# Substitutions in a Minibinder Against the Lin1233 Protein

Target, the Lin1233 protein: MWPNQMLEMLRNKHHTSDPFELCEILNIIVTPWNLANDTNGFYKYVRRNRFIFYNSNLSDYQVKYVVAHELGHAVLHTRLNATFTKSIHWSNLSKIEVEAHQFAVNLLLSEIELDKFETKRDICLFSGIPIEMERFINL

Starting binder: MSDDDEDGDISPEEFKKLLRAIIEGFLEGKISLKEFKEQLKSLQKMSSKFDSSTRYKIIREVFDDIGEEQEKQEKQ

The two are predicted to dock like this:
Amino acid sequence: MWPNQMLEMLRNKHHTSDPFELCEILNIIVTPWNLANDTNGFYKYVRRNRFIFYNSNLSDYQVKYVVAHELGHAVLHTRLNATFTKSIHWSNLSKIEVEAHQFAVNLLLSEIELDKFETKRDICLFSGIPIEMERFINL
Amino acid sequence: MSDDDEDGDISPEEFKKLLRAIIEGFLEGKISLKEFKEQLKSLQKMSSKFDSSTRYKIIREVFDDIGEEQEKQEKQ
Repeated sequence: MWPNQMLEMLRNKHHTSDPFELCEILNIIVTPWNLANDTNGFYKYVRRNRFIFYNSNLSDYQVKYVVAHELGHAVLHTRLNATFTKSIHWSNLSKIEVEAHQFAVNLLLSEIELDKFETKRDICLFSGIPIEMERFINL
Repeated sequence: MSDDDEDGDISPEEFKKLLRAIIEGFLEGKISLKEFKEQLKSLQKMSSKFDSSTRYKIIREVFDDIGEEQEKQEKQ
């Protein structure tokens, strides 16, 4: 609910669902860096600046999801620091991480015609959403 | 020691100092976003032999240190 409401506001105001375009419009600093192998990226807020660092070892499709996830933190949890690791402990996943994943999934699906796909797996493969995130797809 | 500088890589301590200087320079408006990204890219090349876990730990430490110092300053 909350992630989807924020997403709708951003799309209506800025007329894009591209996470990189949204970051540029919102003055969010996005830069690649050679991070730990078990880390996808992190979000940091300091002195009124929002930083997204993503791992330089990611593929283009992986980067898009990681940036979308960290953008979720930037717009939903602005002053909280966050790290997106490759290993996820679903039983202990915090509310703020759930919201960031829900935001990222909804953003990447926002212009996709979902009824063309038979499975959530096919949606993930087409949209660049990691298959383990299919649980955030609401059909 | 002194021999490890011949490969062009810096020490973890020097990496932390340079990274902090780049971030503070940007936050203080002394360098542009373009310069910030260029300097980060150059710094990464200078640390190519670093274990990636060490690099990530130092990045987190720099941001945490800056945030903690700002918080203390605002409470004074």

All structures and binding outcomes described here were predicted computationally rather than measured.

## Step 1: K37->Y/F63->D

Predicted affinity fell sharply when K37->Y/F63->D was made in the starting design, the first reference. In the binder's third helix, F63 had rested against target K44, V46, F51 and F53, while K37, in its second, had hydrogen-bonded to the backbone of target V30. The variant could not be placed reliably on the target. A carboxylate in that largely nonpolar patch was a likely cause, although the substitutions were not separated.

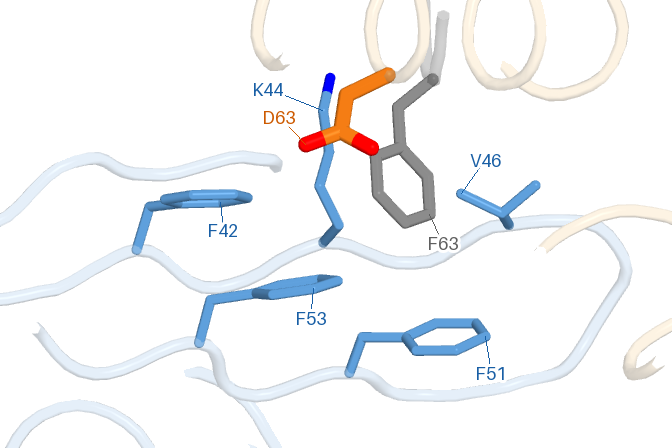
Binder F63->D beside target F42, K44, V46, F51 and F53, with the old side chain gray, the new one orange and target residues blue. Only one of the repeated predictions is pictured each time, with dashes for its possible hydrogen bonds; only those that persist from model to model count as bonds in the text.

## Step 2: S53->E

S53->E was predicted to boost binding. Near the start of the binder's third helix, serine had only grazed target loop residue A36, whereas glutamate settled against it. The benefit probably came from greater reach, since alanine offers no charge to pair with. This design became the reference.

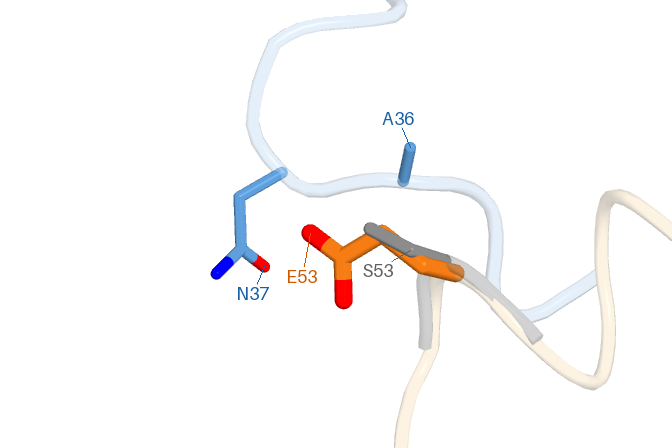
Binder S53->E with target A36 and N37.

## Step 3: E24->R

With E24->R, the binder was predicted to bind much more weakly. Its first-helix glutamate had formed a salt bridge with target R47, and arginine put a positive charge beside that same residue. Turning attraction into repulsion was the simplest explanation. Binder K37 also lost its hydrogen bond to target V30, and the substitution was dropped.

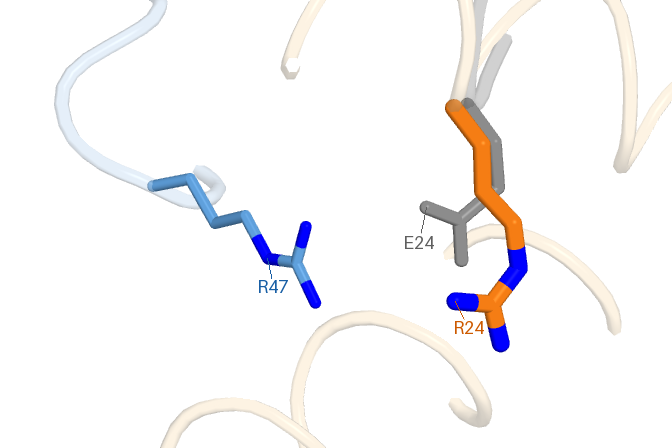
Binder E24->R next to target R47.

## Step 4: L40->E

Predicted affinity fell with L40->E. The leucine, in the binder's second helix, had lain against target W33. Glutamate touched and hydrogen-bonded to both T31 and W33 of the target, but binder K37 and Q44 lost their bonds to the target backbone. The new bonds apparently did not repay those losses and the cost of drawing a charge out of water.

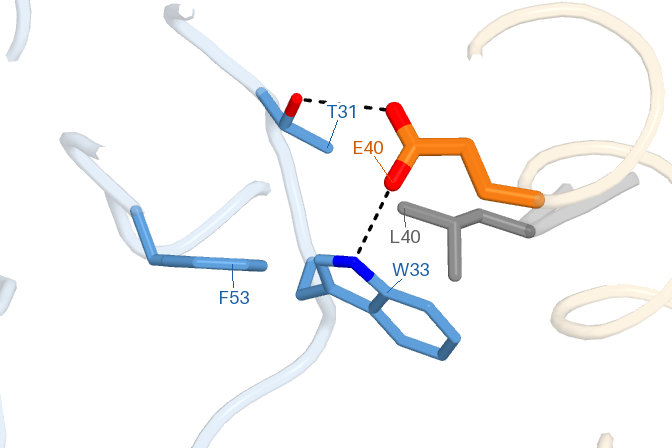
Binder L40->E among target T31, W33 and F53.

## Step 5: L40->I

L40->I was predicted to diminish binding. Isoleucine kept the contact with target W33 and added T31, yet binder K37, Y56 and I59 lost contacts with target V30, L35 and F53, respectively. Nonpolar character alone seemed insufficient here, and branching close to the backbone may have shifted how the helices sat. The reference kept its leucine.

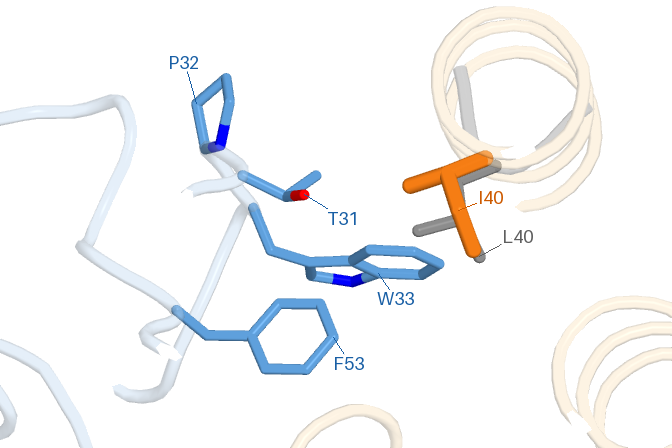
Binder L40->I with target T31, P32, W33 and F53.

## Step 6: Y56->H

The Y56->H variant was predicted to bind more tightly. From the binder's third helix, tyrosine had touched target L35, A36, T39 and F42 and hydrogen-bonded to T83. Histidine gave up F42 and T83 but kept the rest and bonded to the A36 backbone, while binder S52 came against target N34. The smaller ring plausibly fitted this loop better, and it joined E53 in the reference.

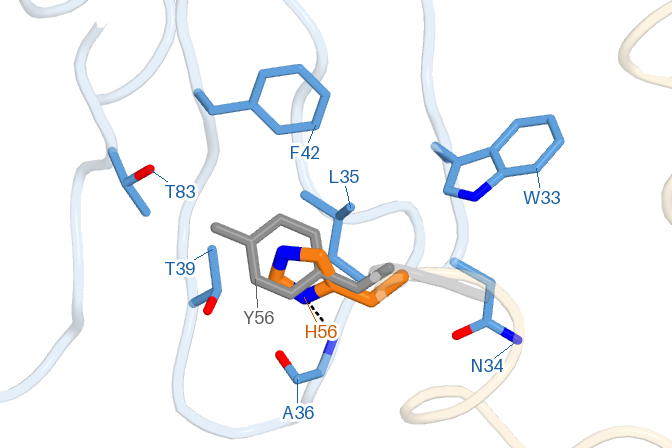
Binder Y56->H near target L35, A36, T39, F42 and T83.

## Step 7: I59->L

I59->L left predicted affinity essentially unchanged. At this third-helix position, both isomers met target W33, F42 and F53, suggesting that the aromatic cluster accepted either shape of aliphatic side chain. Isoleucine was retained.

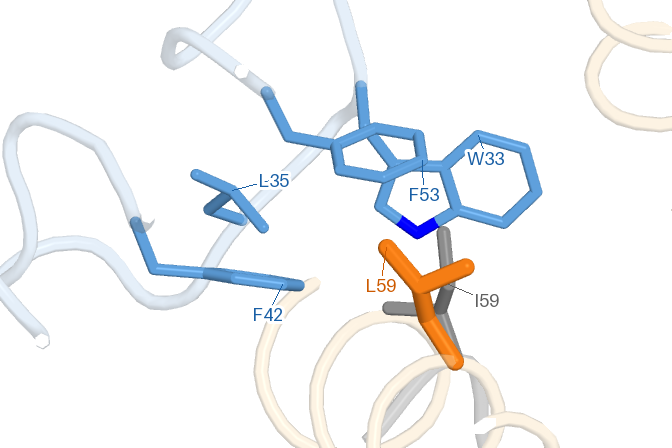
Binder I59->L facing target W33, L35, F42 and F53.

## Step 8: F63->L/G67->D

Predicted affinity rose with F63->L/G67->D, both in the binder's third helix. Leucine kept the phenylalanine's contacts with target K44 and F53, released V46 and F51, and picked up F42. Where glycine had made no lasting contact, aspartate lay against target K44 and V46 and formed a salt bridge with the lysine, already the partner of binder D64. The added charge pair was an appealing explanation, though repacking around the leucine could also have contributed. Both substitutions entered the reference.

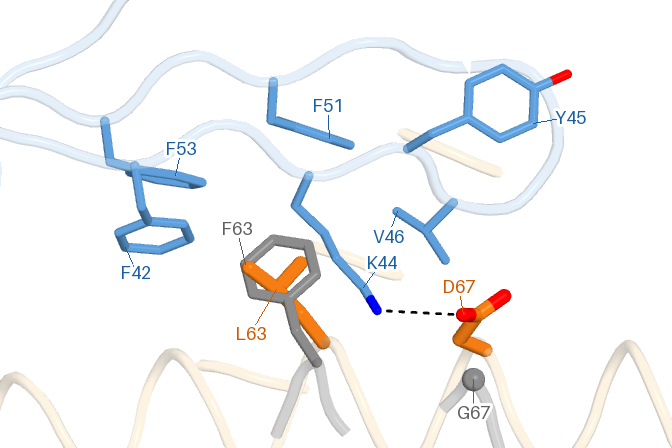
Binder F63->L/G67->D with target F42, K44, V46, F51 and F53.

## Step 9: L27->I/I66->Y

Predicted binding held steady after L27->I/I66->Y. In the binder's first helix, isoleucine kept the leucine's contacts with target R47 and F51 and exchanged N49 for V46. In the third, tyrosine covered target V46 and R47 as its predecessor had. Similar coverage of this patch probably explained the tolerance, and the reference stood.

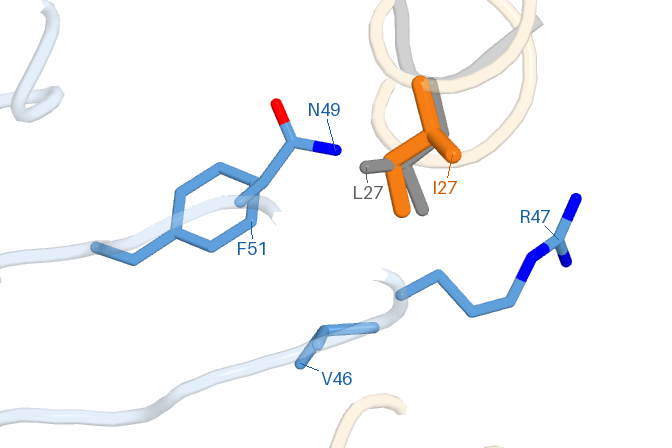
Binder L27->I beside target V46, R47, N49 and F51.

## Step 10: S52->F/R55->I

S52->F/R55->I was predicted to diminish binding greatly. Both new third-helix side chains found partners, phenylalanine at target N34 and L35, and isoleucine at W33 and N34. However, the backbone hydrogen bond between binder R55 and target W33 disappeared, as did the bonds from binder K37 and Q44 to the target backbone. Nonpolar contact seemed a poor exchange for these polar links, though neither substitution could be blamed alone.

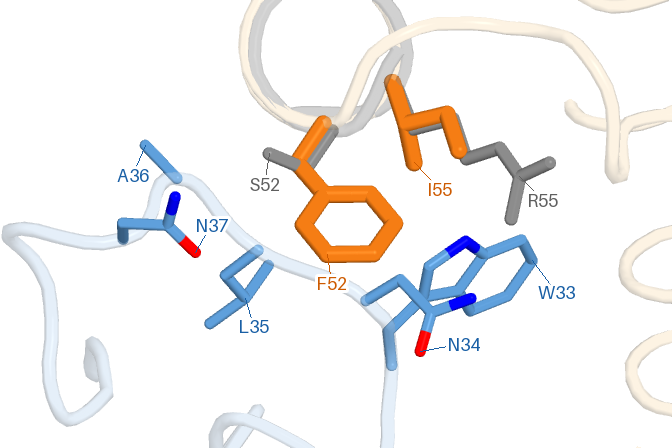
Binder S52->F/R55->I along target W33, N34, L35, A36 and N37.

## Step 11: Q39->N/E71->Y

Q39->N/E71->Y made no appreciable difference to predicted affinity. These binder positions, in the second and third helices, had no persistent contact with the target before or after. Neither substitution was carried forward.

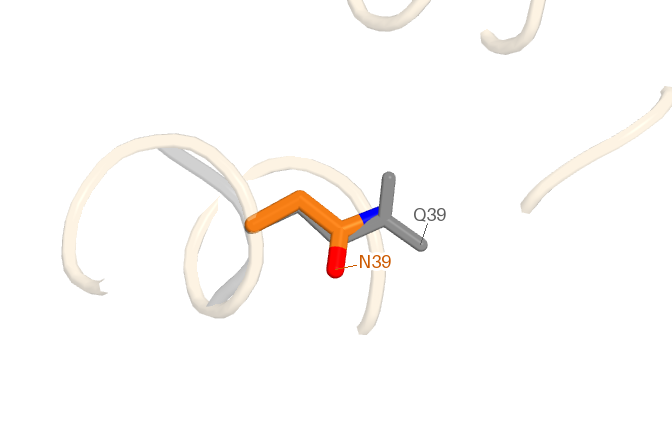
Binder Q39->N, with no target residue near enough to be drawn.

## Step 12: L40->M/L63->N

A steep fall in predicted affinity followed L40->M/L63->N. Binder L40 had touched target W33, and binder L63 had met target F42, K44 and F53. No dependable model of the new complex emerged. Methionine preserves nonpolar character, so suspicion fell mainly on asparagine, whose amide would be poorly satisfied among aromatic rings, much like the aspartate in step 1.

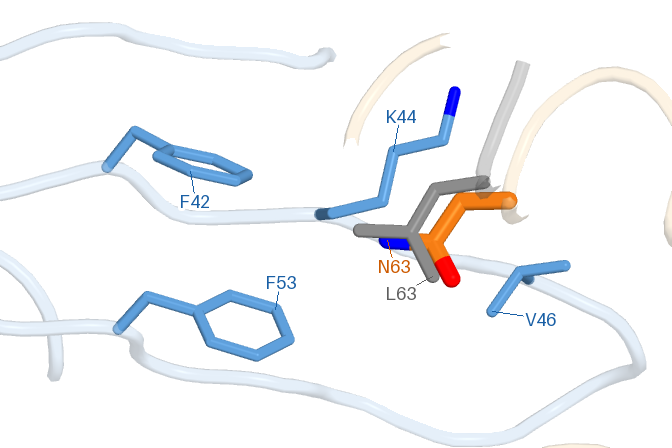
Binder L63->N with target F42, K44, V46 and F53.

## Step 13: K37->L/Q44->F

The design carrying K37->L/Q44->F was predicted to bind far more weakly. The original second-helix residues had hydrogen-bonded to the target backbone at V30 and N34, which neither new side chain could do. Leucine merely brushed target V30 and T31, while phenylalanine lay against W33 and N34. Losing both polar anchors together probably outweighed anything the ring offered.

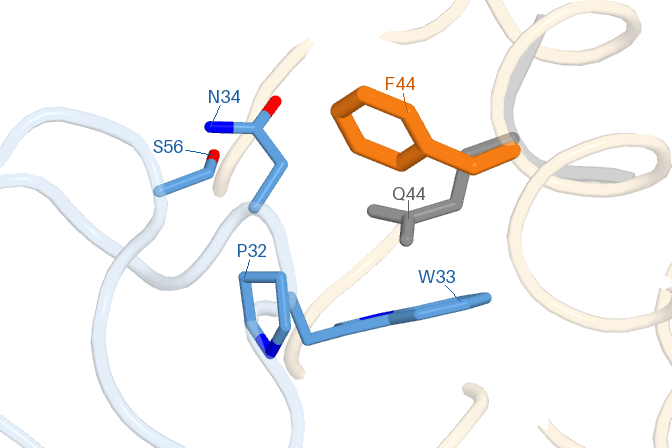
Binder Q44->F near target P32, W33, N34 and S56.

## Step 14: E28->Q/L40->M

With E28->Q/L40->M, predicted affinity stayed about level. Binder position 28, in the first helix, only skimmed target R47 in either form, and methionine took over the leucine's contact with target W33. Like leucine, methionine is nonpolar and unbranched next to the backbone. Its acceptance here pointed further to L63->N as the damaging substitution in step 12. The reference was unchanged.

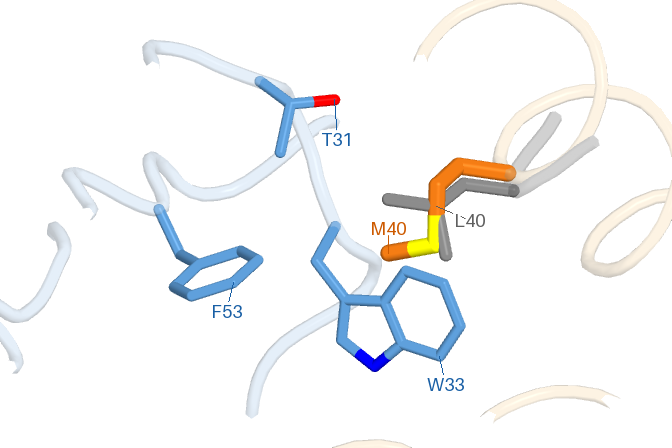
Binder L40->M beside target T31, W33 and F53.

## Step 15: L27->A

L27->A caused a large fall in predicted affinity. From the binder's first helix, leucine had spanned target R47, N49 and F51, but alanine reached only R47. With no other contacts lost, the result suggested that this site needed nonpolar bulk, which isoleucine had also supplied in step 9.

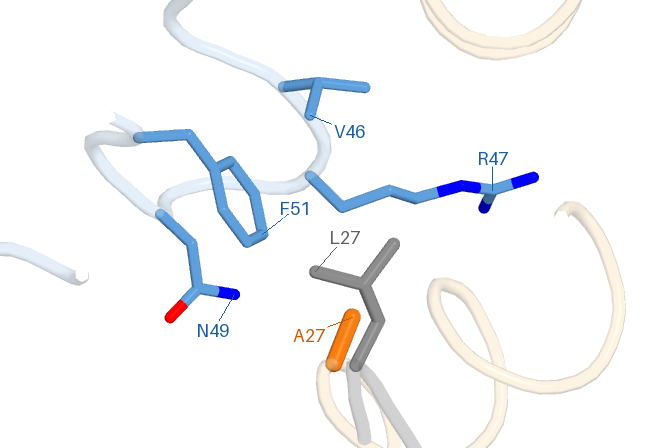
Binder L27->A facing target V46, R47, N49 and F51.

## Step 16: L19->V/S52->N

The L19->V/S52->N variant was predicted to bind about as tightly as the reference. Valine, in the binder's first helix, still reached target W33. Asparagine replaced the serine's contact with target N34 by glancing touches along N34 to N37. Both positions appeared to accept modest changes in size, and neither substitution was kept.

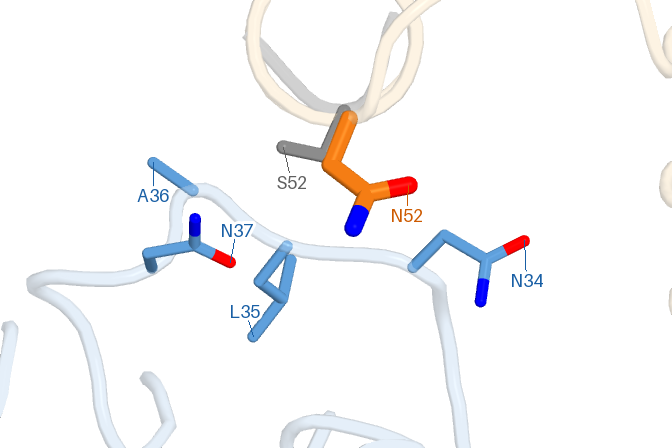
Binder S52->N along target N34, L35, A36 and N37.

## Step 17: Q44->Y/I59->K

Predicted affinity fell heavily with Q44->Y/I59->K. Binder Q44 had touched target W33 and bonded to the N34 backbone, and binder I59 had sat among target W33, F42 and F53. The variant's position on the target was too uncertain to assign contacts. A charge in the aromatic cluster, the loss of the glutamine's amide, or both could have been responsible.

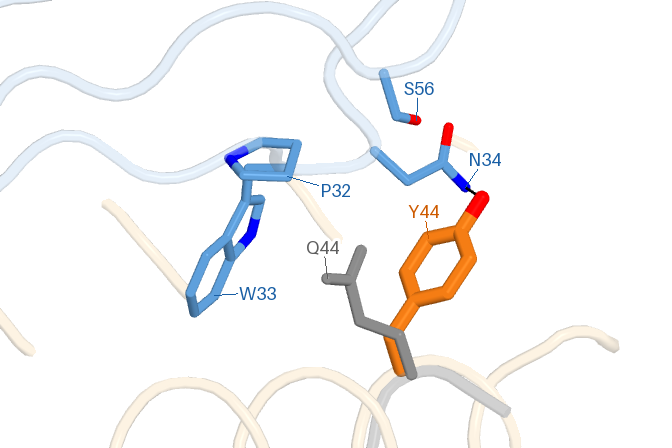
Binder Q44->Y with target P32, W33, N34 and S56.

## Step 18: F36->Y

F36->Y had little effect on predicted binding. This second-helix ring stayed against target I29 and F51 and, as tyrosine, also reached and hydrogen-bonded to T31. Elsewhere, binder K37 lost its bond to target V30, and target R47 gained a salt bridge with binder E28 but also a like-charged neighbour in binder R20. Gains and losses may have cancelled, and phenylalanine remained.

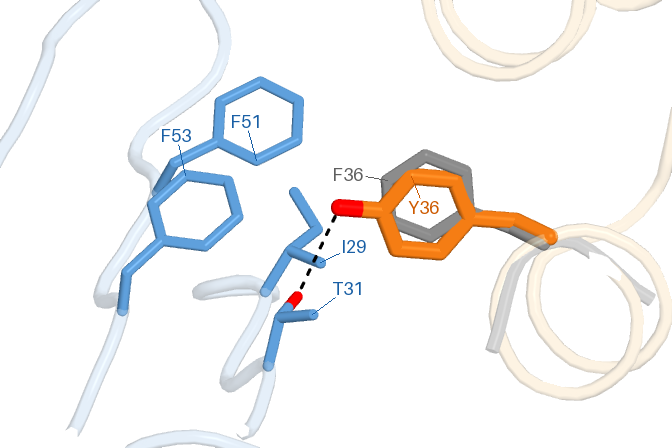
Binder F36->Y among target I29, T31, F51 and F53.

## Step 19: K37->L/D67->K

Weaker binding was predicted for K37->L/D67->K. Leucine again forfeited the bond to target V30. Lysine at binder position 67 hydrogen-bonded to the backbone of target Y45, but lost the aspartate's salt bridge with K44 and its contact with V46. The result was consistent with a preference for an acid there, although either substitution could have contributed.

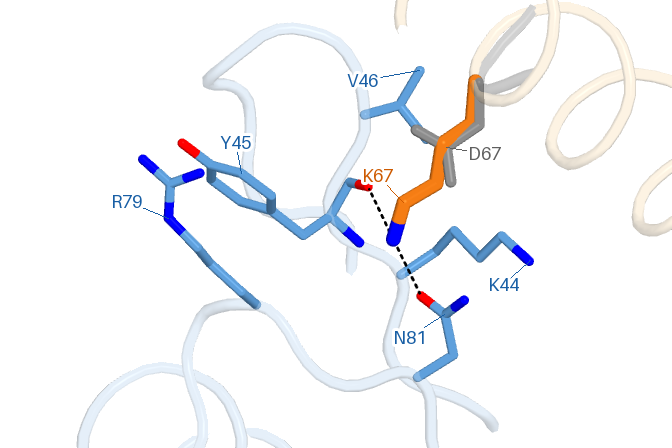
Binder D67->K near target K44, Y45, V46, R79 and N81.

## The final design: S53->E/Y56->H/F63->L/G67->D

The reference established in step 8 was the best design overall. It was predicted to bind far more tightly than the start, through a confidently modelled interface, and all its substitutions lay in the third helix.

Final binder: MSDDDEDGDISPEEFKKLLRAIIEGFLEGKISLKEFKEQLKSLQKMSSKFDSETRHKIIREVLDDIDEEQEKQEKQ

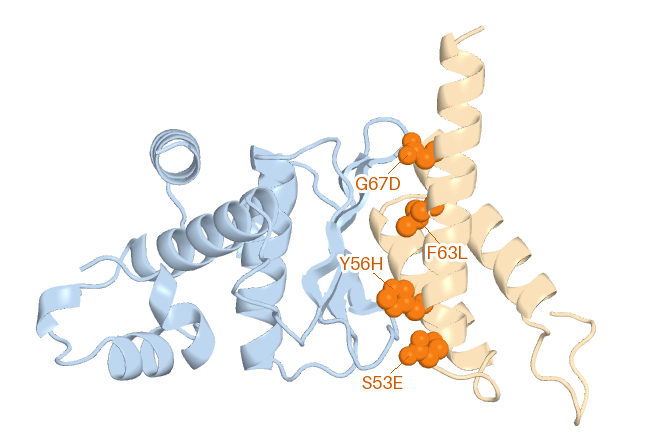
The whole final complex, with the target pale blue, the binder pale orange and side chains that differ from the start as orange spheres.

## What the predictions favored

The predictions favored nonpolar side chains over the target's aromatic residues W33, F42, F51 and F53. On the binder, this meant leucine or isoleucine at 27 and 59, phenylalanine or tyrosine at 36, leucine or methionine at 40, and a hydrophobic residue at 63, best as leucine paired with D67.

Around that core, they favored acids facing the target's basic residues, with binder E24 opposite target R47 and binder D64 and D67 opposite target K44. Glutamate at 53 and histidine at 56 suited the target loop around A36. Binder K37, Q44 and R55 supplied hydrogen bonds along target V30 to N34, though their separate contributions were not resolved.

The changes to avoid were arginine at binder position 24, alanine at 27, and glutamate or isoleucine at 40. On the less direct evidence of paired substitutions, the predictions also disfavored charged or polar residues at 59 and 63, lysine at 67, and nonpolar replacements for the hydrogen-bonding residues at 37, 44 and 55.